# Fitting an antibody to Cas2

How can one binder satisfy a surface that mixes hydrophobic side chains, exposed backbone and charges of both signs? That is the problem posed by this site on the CRISPR-associated endoribonuclease Cas2 from Pyrococcus furiosus.

Target sequence: MYIVVVYDVGVERVNKVKKFLRMHLNWVQNSVFEGEVTLAEFERIKEGLKKIIDENSDSVIIYKLRSMPPRETLGIEKNPIEEII

Starting antibody Fv: VH: QVQLQQSGPRLVRPSQTLSLTCAISGDSISINAHSWSWIRQSPSRGLEWLGRTLVIYFVINDYAVSVKSRITVNPDTSRNQFTLQLNSVTPEDTALYYCARIAVSKTPYGGTYFDYWGQGTLVTVSS VL: QSALTQPASVSGSPGQSITISCTGTSSNIGGTDDVNWYQQHPDKAPKVLLYEVSKRPSGVSSRFSGSKSGNTASLTISGLQAEDQADYHCSSPVTSNYWVFGGGTKLTVL

Structure prediction before any mutation:
Amino acid sequence: MYIVVVYDVGVERVNKVKKFLRMHLNWVQNSVFEGEVTLAEFERIKEGLKKIIDENSDSVIIYKLRSMPPRETLGIEKNPIEEII
Amino acid sequence: QVQLQQSGPRLVRPSQTLSLTCAISGDSISINAHSWSWIRQSPSRGLEWLGRTLVIYFVINDYAVSVKSRITVNPDTSRNQFTLQLNSVTPEDTALYYCARIAVSKTPYGGTYFDYWGQGTLVTVSS
Amino acid sequence: QSALTQPASVSGSPGQSITISCTGTSSNIGGTDDVNWYQQHPDKAPKVLLYEVSKRPSGVSSRFSGSKSGNTASLTISGLQAEDQADYHCSSPVTSNYWVFGGGTKLTVL
Repeated sequence: MYIVVVYDVGVERVNKVKKFLRMHLNWVQNSVFEGEVTLAEFERIKEGLKKIIDENSDSVIIYKLRSMPPRETLGIEKNPIEEII
Repeated sequence: QVQLQQSGPRLVRPSQTLSLTCAISGDSISINAHSWSWIRQSPSRGLEWLGRTLVIYFVINDYAVSVKSRITVNPDTSRNQFTLQLNSVTPEDTALYYCARIAVSKTPYGGTYFDYWGQGTLVTVSS
Repeated sequence: QSALTQPASVSGSPGQSITISCTGTSSNIGGTDDVNWYQQHPDKAPKVLLYEVSKRPSGVSSRFSGSKSGNTASLTISGLQAEDQADYHCSSPVTSNYWVFGGGTKLTVL
């Protein structure tokens, strides 16, 4: 499955979230990670995020997609995914 | 060169809706995944971030708590612009309004800042 | 009230150094290295001077430097020049998608 993770977390926790998500997904831009994952990886991502975020004040939205959405980048490639054309 | 050009009315009556437009040249609102914000400035509160829009596969908006019940930021990808709507204004909403781009760091570990700003629009809310 | 506290004004003579403070909490400045400074001349939009506490964008003089200790960030301007007379604003994220600013500091060059 392909997922897009969009988060809004307190600054004191955001670096842990970034470090964790970078182990599993590709950074797209501020507060957005994406990538192809297995069901097992998806469950590990959810469990890992739960250990980091404050569920009373932080927000994580995970969009589940059938395939990688098409996109374009102009200017400097910020965090290239090998599938970007 | 990225440029942000603002337009909209400069006088708004209390209880009405403040509407401003920011037109973007030299960048795309939808292609490079930059975030686009509205910020206002008044003598009593200084600079105040109001909200932002990010267009990726969807529109993602975030709003300041102080205005969250009254604000809408709308991207218009076909015109390469975005708008501010602030409902039910009072004289406390009198301010110099700016649109700005949030710079996206070259890495996930870098920070964010407002790198390009519009020229500013002084909006007066009075009867 | 501004979320971040700055002195309302500071002054200095040409050639001197001055420092502008910006104090927040552990939920903003104290919790991040993503503290920014903006310079604003009269009737102009703000322009970023420093980002990530101390990094300078291309074109910003090395006379501008920054530091942070605990909940307080500092902007230092060395070799003060007449053109440095402006308002200076600090900012910090509170969340990954929420920013707060200081009340601003008017710098007068005597």

All structures and outcomes here are computed rather than measured. Numbering runs sequentially along each chain, without an antibody scheme. Each candidate is made from the running best, initially the starting design, and its swaps carry forward only where stated.

## Candidate 1

Light-chain G31, in CDR-L1, grazes target V11 and E12. Does G31->W outperform the running best?

No, it is predicted to underperform. Tryptophan rests against both residues, but heavy-chain T112 loses target N30, so the bulk may disturb the fit elsewhere.

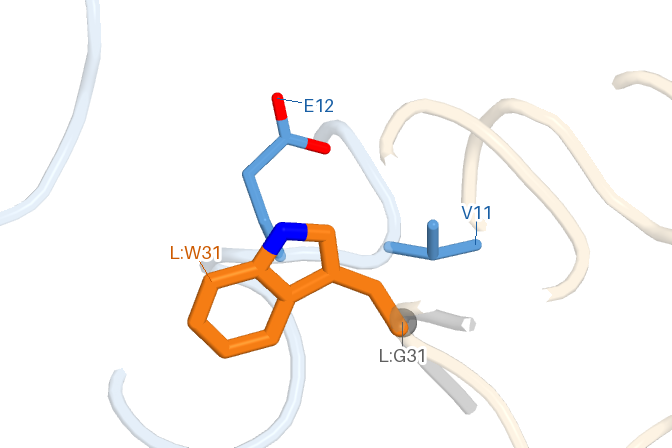
Light-chain G31->W beside target V11 and E12, with the old residue gray, the new orange and the target blue. Here and below, any dashes link polar atoms that lie close in one sampled model; the text follows the consensus of the predictions, so the two can differ.

## Candidate 2

Heavy-chain F58, in CDR-H2, lies against target Y63. Is the F58->N variant the better binder?

No, it is predicted to be far worse. No reliable pose emerges, which suggests that the aromatic contact is an anchor a small amide cannot replace.

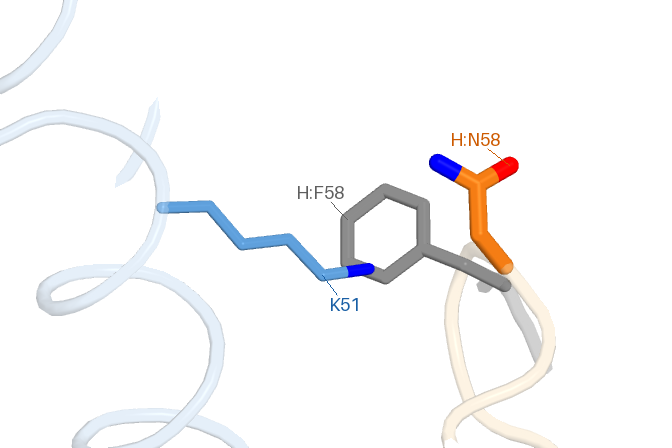
Heavy-chain F58->N with target K51, the old binder overlaid on the new pose.

## Candidate 3

Light-chain G31 still only skims target V11 and E12. How would G31->N change engagement?

It strengthens predicted engagement and is kept. Asparagine settles against both residues, and heavy-chain F58 gains target V4, though heavy-chain Y109 loses its hydrogen bond to target R22. Tryptophan gains similar contacts, so asparagine may simply be easier to accommodate.

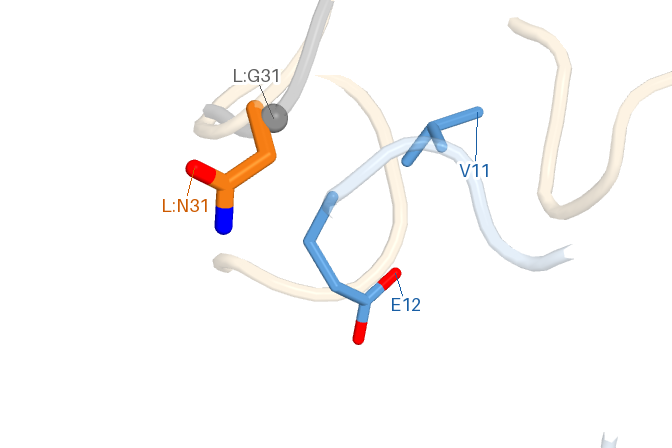
Light-chain G31->N beside target V11 and E12.

## Candidate 4

Heavy-chain S35, in CDR-H1, has no consistent target contact. Does S35->W enhance binding?

Yes, predicted binding improves, and the swap stays. Tryptophan lies against target Q29 and hydrogen-bonds to the backbone of N30. Target N30 also trades hydrogen bonds with light-chain S96 and N97 for one with heavy-chain R52. The indole probably fills an empty space while supplying a well-placed donor.

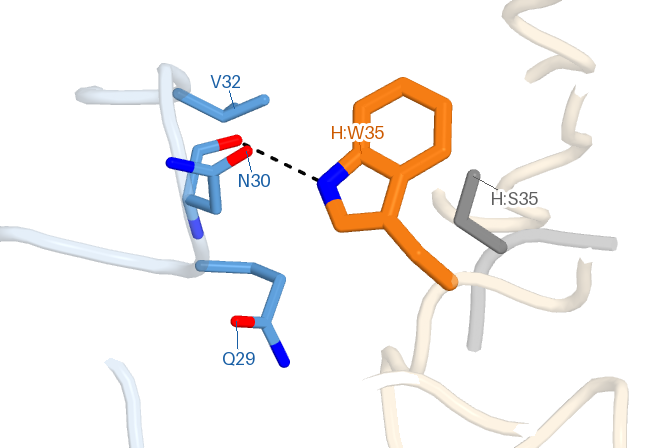
Heavy-chain S35->W beside target Q29, N30 and V32.

## Candidate 5

In CDR-H3, heavy-chain P108 contacts target W27 and hydrogen-bonds through its backbone to K18. Heavy-chain Y109 touches target R22, and light-chain T32 touches target V11. Do P108->E, Y109->D and T32->S together outperform the running best?

Yes, they are predicted to, and all three carry forward. The backbones of heavy-chain E108 and D109 bond to target R22 and K18 respectively, while serine keeps the V11 contact. Acidic residues plausibly suit this basic helix, but no single swap can be credited.

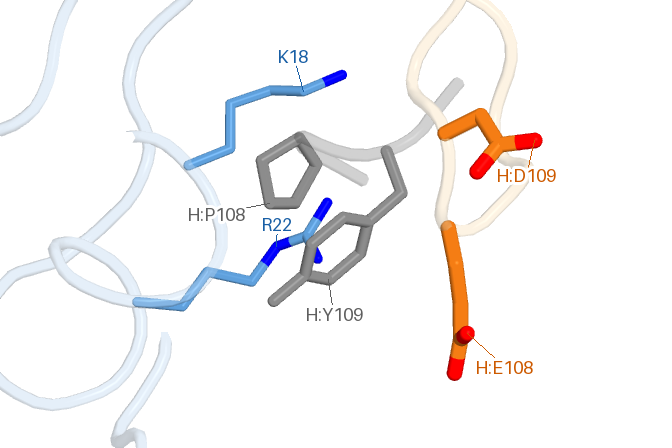
Heavy-chain P108->E and Y109->D with target K18 and R22, the old binder overlaid on the new pose.

## Candidate 6

Light-chain N31 now rests on target E12. Does reverting it, N31->G, give the better binder?

No, it is predicted comparable. Glycine only brushes target V11 and E12, while CDR-H2 contacts rearrange. Asparagine's earlier advantage seems to depend on the surrounding design.

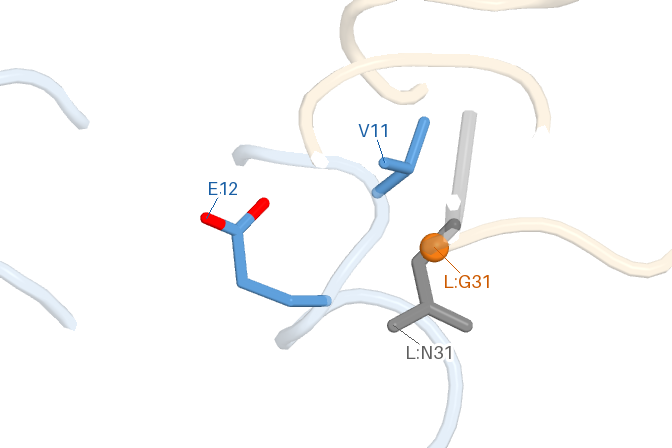
Light-chain N31->G beside target V11 and E12.

## Candidate 7

Heavy-chain V104, in CDR-H3, sits against target W27. How would V104->T change engagement?

It weakens modelled engagement. Threonine keeps that contact and hydrogen-bonds to target Q29, which loses contact with heavy-chain L54. The new bond may not repay the cost of stripping water from a hydroxyl.

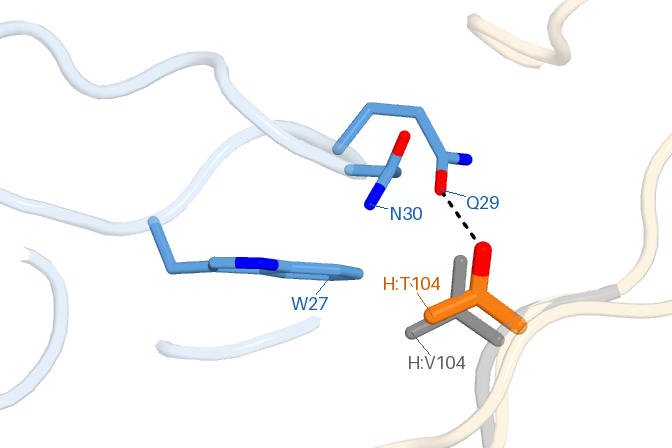
Heavy-chain V104->T beside target W27, Q29 and N30.

## Candidate 8

Heavy-chain A33, in CDR-H1, and E108 hydrogen-bond through their backbones to target Q29 and R22 respectively. Is binding enhanced by A33->Q with E108->Y?

No, predicted binding is essentially unaltered. Glutamine preserves the backbone bond. Tyrosine instead leans on target R22, which gains a salt bridge with heavy-chain D109, so gains and losses may cancel.

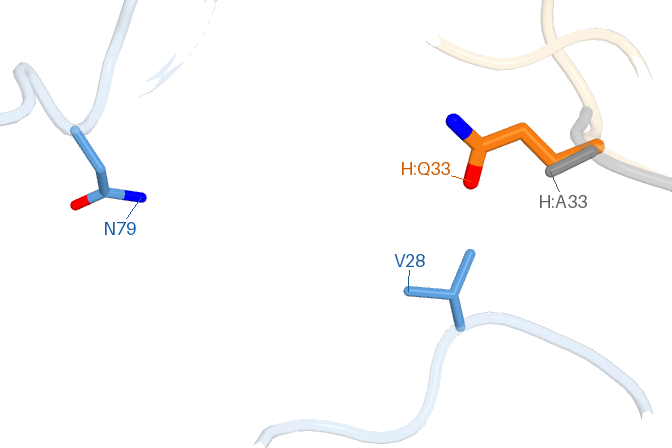
Heavy-chain A33->Q beside target V28 and N79.

## Candidate 9

Heavy-chain W35 holds target Q29 and N30. Light-chain T95, in CDR-L3, hydrogen-bonds to target D8 and touches V9 and G10. Does W35->Q with T95->Y outperform the running best?

No, the pair is predicted to underperform. Glutamine scarcely reaches target Q29 and N30, and tyrosine covers D8, V9, G10 and S57 without bonding to D8. Either lost hydrogen bond could contribute.

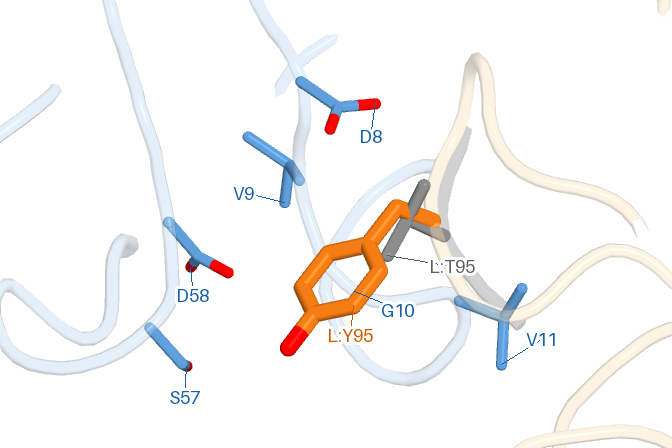
Light-chain T95->Y beside target D8 to V11, S57 and D58.

## Candidate 10

Heavy-chain G110, in CDR-H3, grazes target K18, and light-chain T95 bonds to target D8. Does G110->W with T95->M give the better binder?

No, it is predicted worse. Tryptophan reaches target K18, W27 and F33, and methionine covers D8 to G10. However, hydrogen bonds to target D8, V11 and K18 disappear, probably outweighing the added packing.

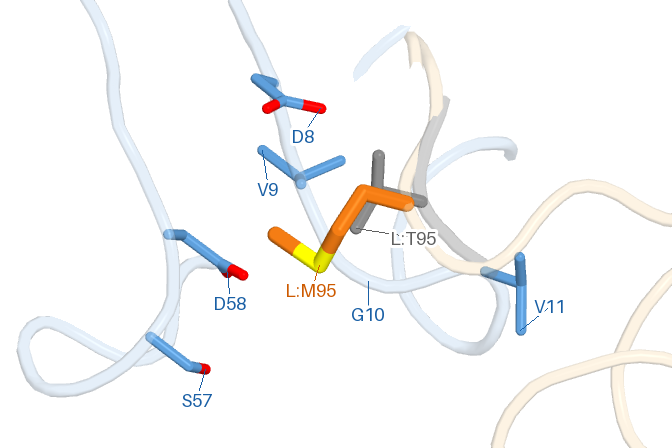
Light-chain T95->M beside target D8 to V11, S57 and D58.

## Candidate 11

Heavy-chain A33 bonds through its backbone to target Q29, while heavy-chain I56, in CDR-H2, skims target V4 and V28. How would A33->R with I56->L change engagement?

The pair strengthens predicted engagement and joins the running best. Arginine keeps the backbone bond and adds a salt bridge to target E34, while leucine only brushes V4, V28, V32 and E34. The charge pairing is a plausible contributor, but neither swap is tested alone.

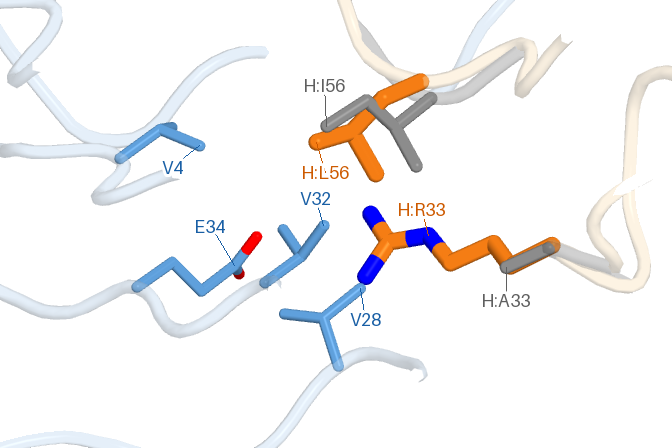
Heavy-chain A33->R and I56->L with target V4, V28, V32 and E34, the old binder overlaid on the new pose.

## Candidate 12

Heavy-chain I31, in CDR-H1, grazes target L74, the heavy-chain D109 backbone bonds to target K18, and light-chain N31 touches target E12. Do I31->K, D109->Y and N31->G enhance binding?

No, computed binding is about the same. Lysine finds no stable partner and glycine makes little contact. Tyrosine adds target N15 and retains the K18 bond, presumably because a backbone bond tolerates different side chains.

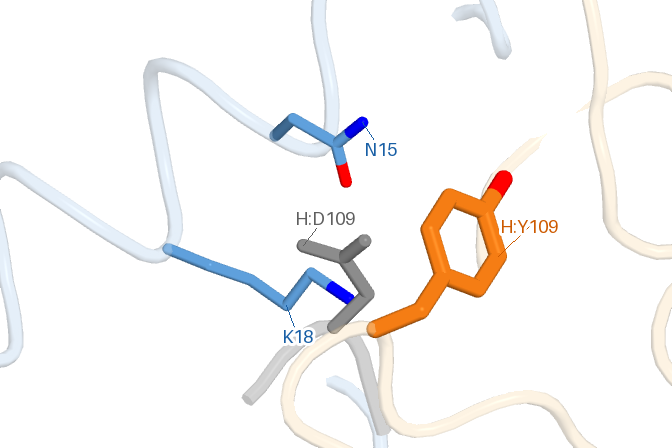
Heavy-chain D109->Y beside target N15 and K18.

## Candidate 13

Heavy-chain Y57, in CDR-H2, contacts target V4, E34 and P69, hydrogen-bonding to E34. Heavy-chain D109 and light-chain T95 bond to target K18 and D8 respectively. Do Y57->V, D109->E and T95->Q outperform the running best?

No, they are predicted to underperform by a wide margin. Valine touches only target P69 and E82, while glutamate keeps the K18 bond. Glutamine trades the bond to target D8 for bonds to the G10 and S57 backbones. Losing tyrosine's ring and hydroxyl may be costly, though the combination prevents assigning blame.

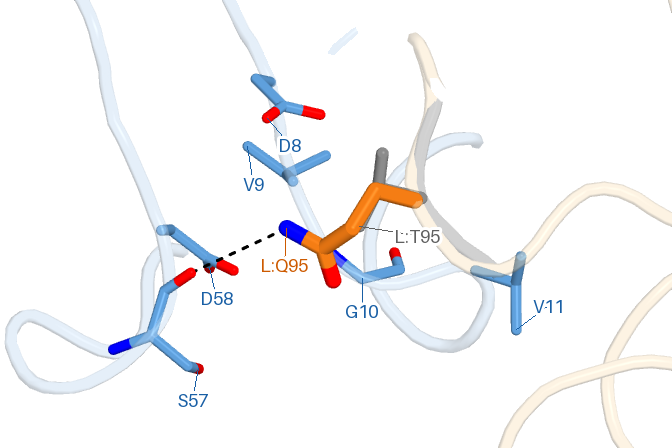
Light-chain T95->Q beside target D8 to V11, S57 and D58.

## Candidate 14

Heavy-chain W35 now covers target Q29, N30 and V32. Heavy-chain L56 skims the target's strands, and heavy-chain D109 bonds to target K18. Do W35->P, L56->I and D109->Y give the better binder?

No, the variant is predicted worse. Proline touches only target Q29, isoleucine stays peripheral, and tyrosine adds N15. The salt bridge to target E34 and two hydrogen bonds to N30 vanish. Since the isoleucine and tyrosine appear tolerated earlier, proline is the likeliest cause, though it is not isolated.

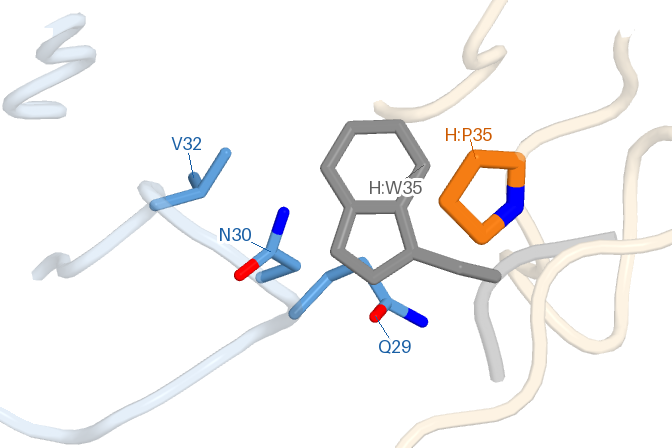
Heavy-chain W35->P beside target Q29, N30 and V32.

## Candidate 15

Light-chain N31 still contacts target E12. How would N31->G alone change engagement in the present running best?

It leaves predicted engagement essentially unchanged. Glycine skims target V11 and E12, and light-chain T95 loses some packing. New contacts from heavy-chain F58 and V59 to target I85 may compensate.

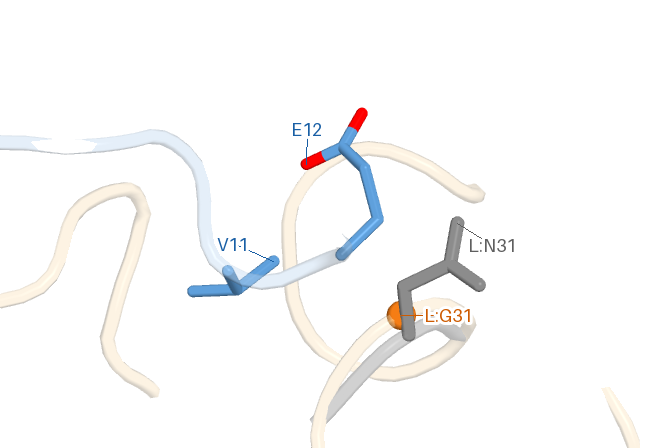
Light-chain N31->G beside target V11 and E12.

## Candidate 16

Light-chain T95 bonds to target D8 and lies along V9 and G10. Does T95->Y alone enhance binding?

No, predicted binding is diminished. Tyrosine spreads over target D8 to G10 and S57 but loses the D8 bond, and heavy-chain R33 loses its salt bridge. Threonine's short side chain probably places a hydroxyl where tyrosine cannot.

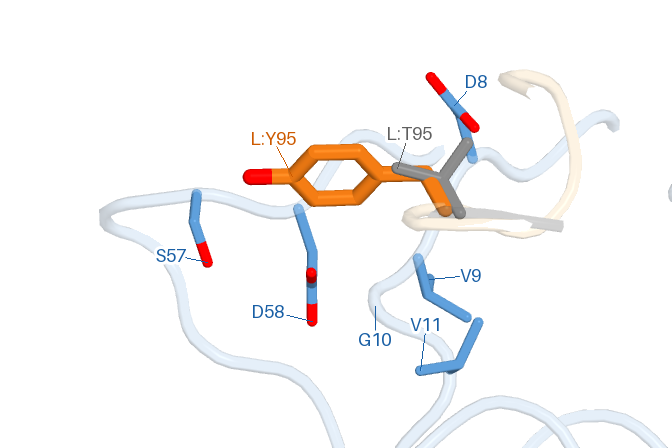
Light-chain T95->Y beside target D8 to V11, S57 and D58.

## Candidate 17

Heavy-chain W35 spans target Q29, N30 and V32 and bonds to the N30 backbone. Does W35->H outperform the running best?

No, it is predicted to fall far short. Histidine bonds to target Q29 instead, and the binder shifts, losing interactions with target N30, W27 and K18 while gaining some at E72 to L74. The smaller ring apparently cannot hold the same pose.

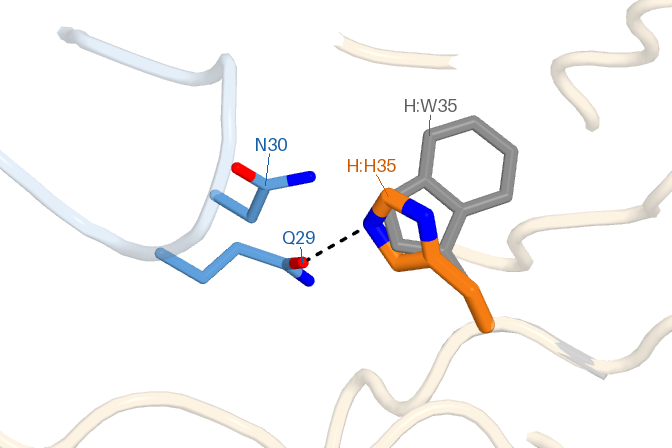
Heavy-chain W35->H with target Q29 and N30, the old binder overlaid on the new pose.

## What this target wants

Candidate 11 is the overall best, predicted to bind far better than the start. It carries heavy-chain A33->R, S35->W, I56->L, P108->E and Y109->D, plus light-chain G31->N and T32->S.

Final sequence: VH: QVQLQQSGPRLVRPSQTLSLTCAISGDSISINRHWWSWIRQSPSRGLEWLGRTLVLYFVINDYAVSVKSRITVNPDTSRNQFTLQLNSVTPEDTALYYCARIAVSKTEDGGTYFDYWGQGTLVTVSS VL: QSALTQPASVSGSPGQSITISCTGTSSNIGNSDDVNWYQQHPDKAPKVLLYEVSKRPSGVSSRFSGSKSGNTASLTISGLQAEDQADYHCSSPVTSNYWVFGGGTKLTVL

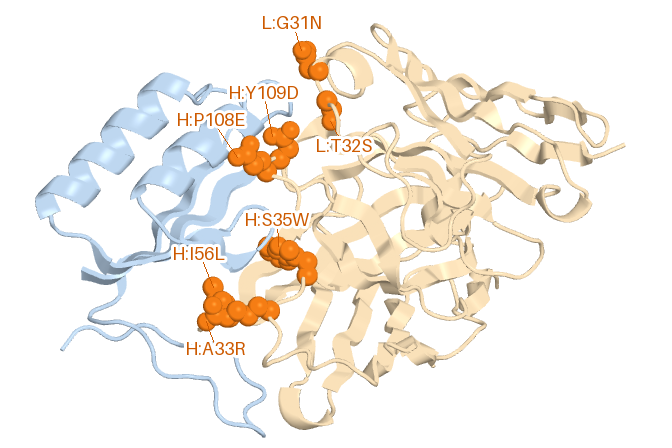
The final complex, with the target pale blue, the binder pale orange and side chains that differ from the start as orange spheres.

On the heavy chain, the predictions favor tryptophan at 35 against target Q29, N30 and V32, and aromatics at 57 and 58 over target V4, E34 and Y63. They prefer nonpolar valine to threonine at heavy-chain 104, beside target W27. Heavy-chain R33 near target E34, and heavy-chain E108 and D109 near the basic helix, are supported only in combinations, and the latter two appear replaceable.

On the light chain, V94 to N97 hydrogen-bond along target Y7 to V11, with a small hydroxyl-bearing threonine favored at 95. Light-chain 31 accepts asparagine or glycine in the later designs.

The predictions disfavor shrinking the heavy-chain aromatics, adding bulky side chains at light-chain 31 or 95, and trading well-placed hydrogen bonds for extra packing.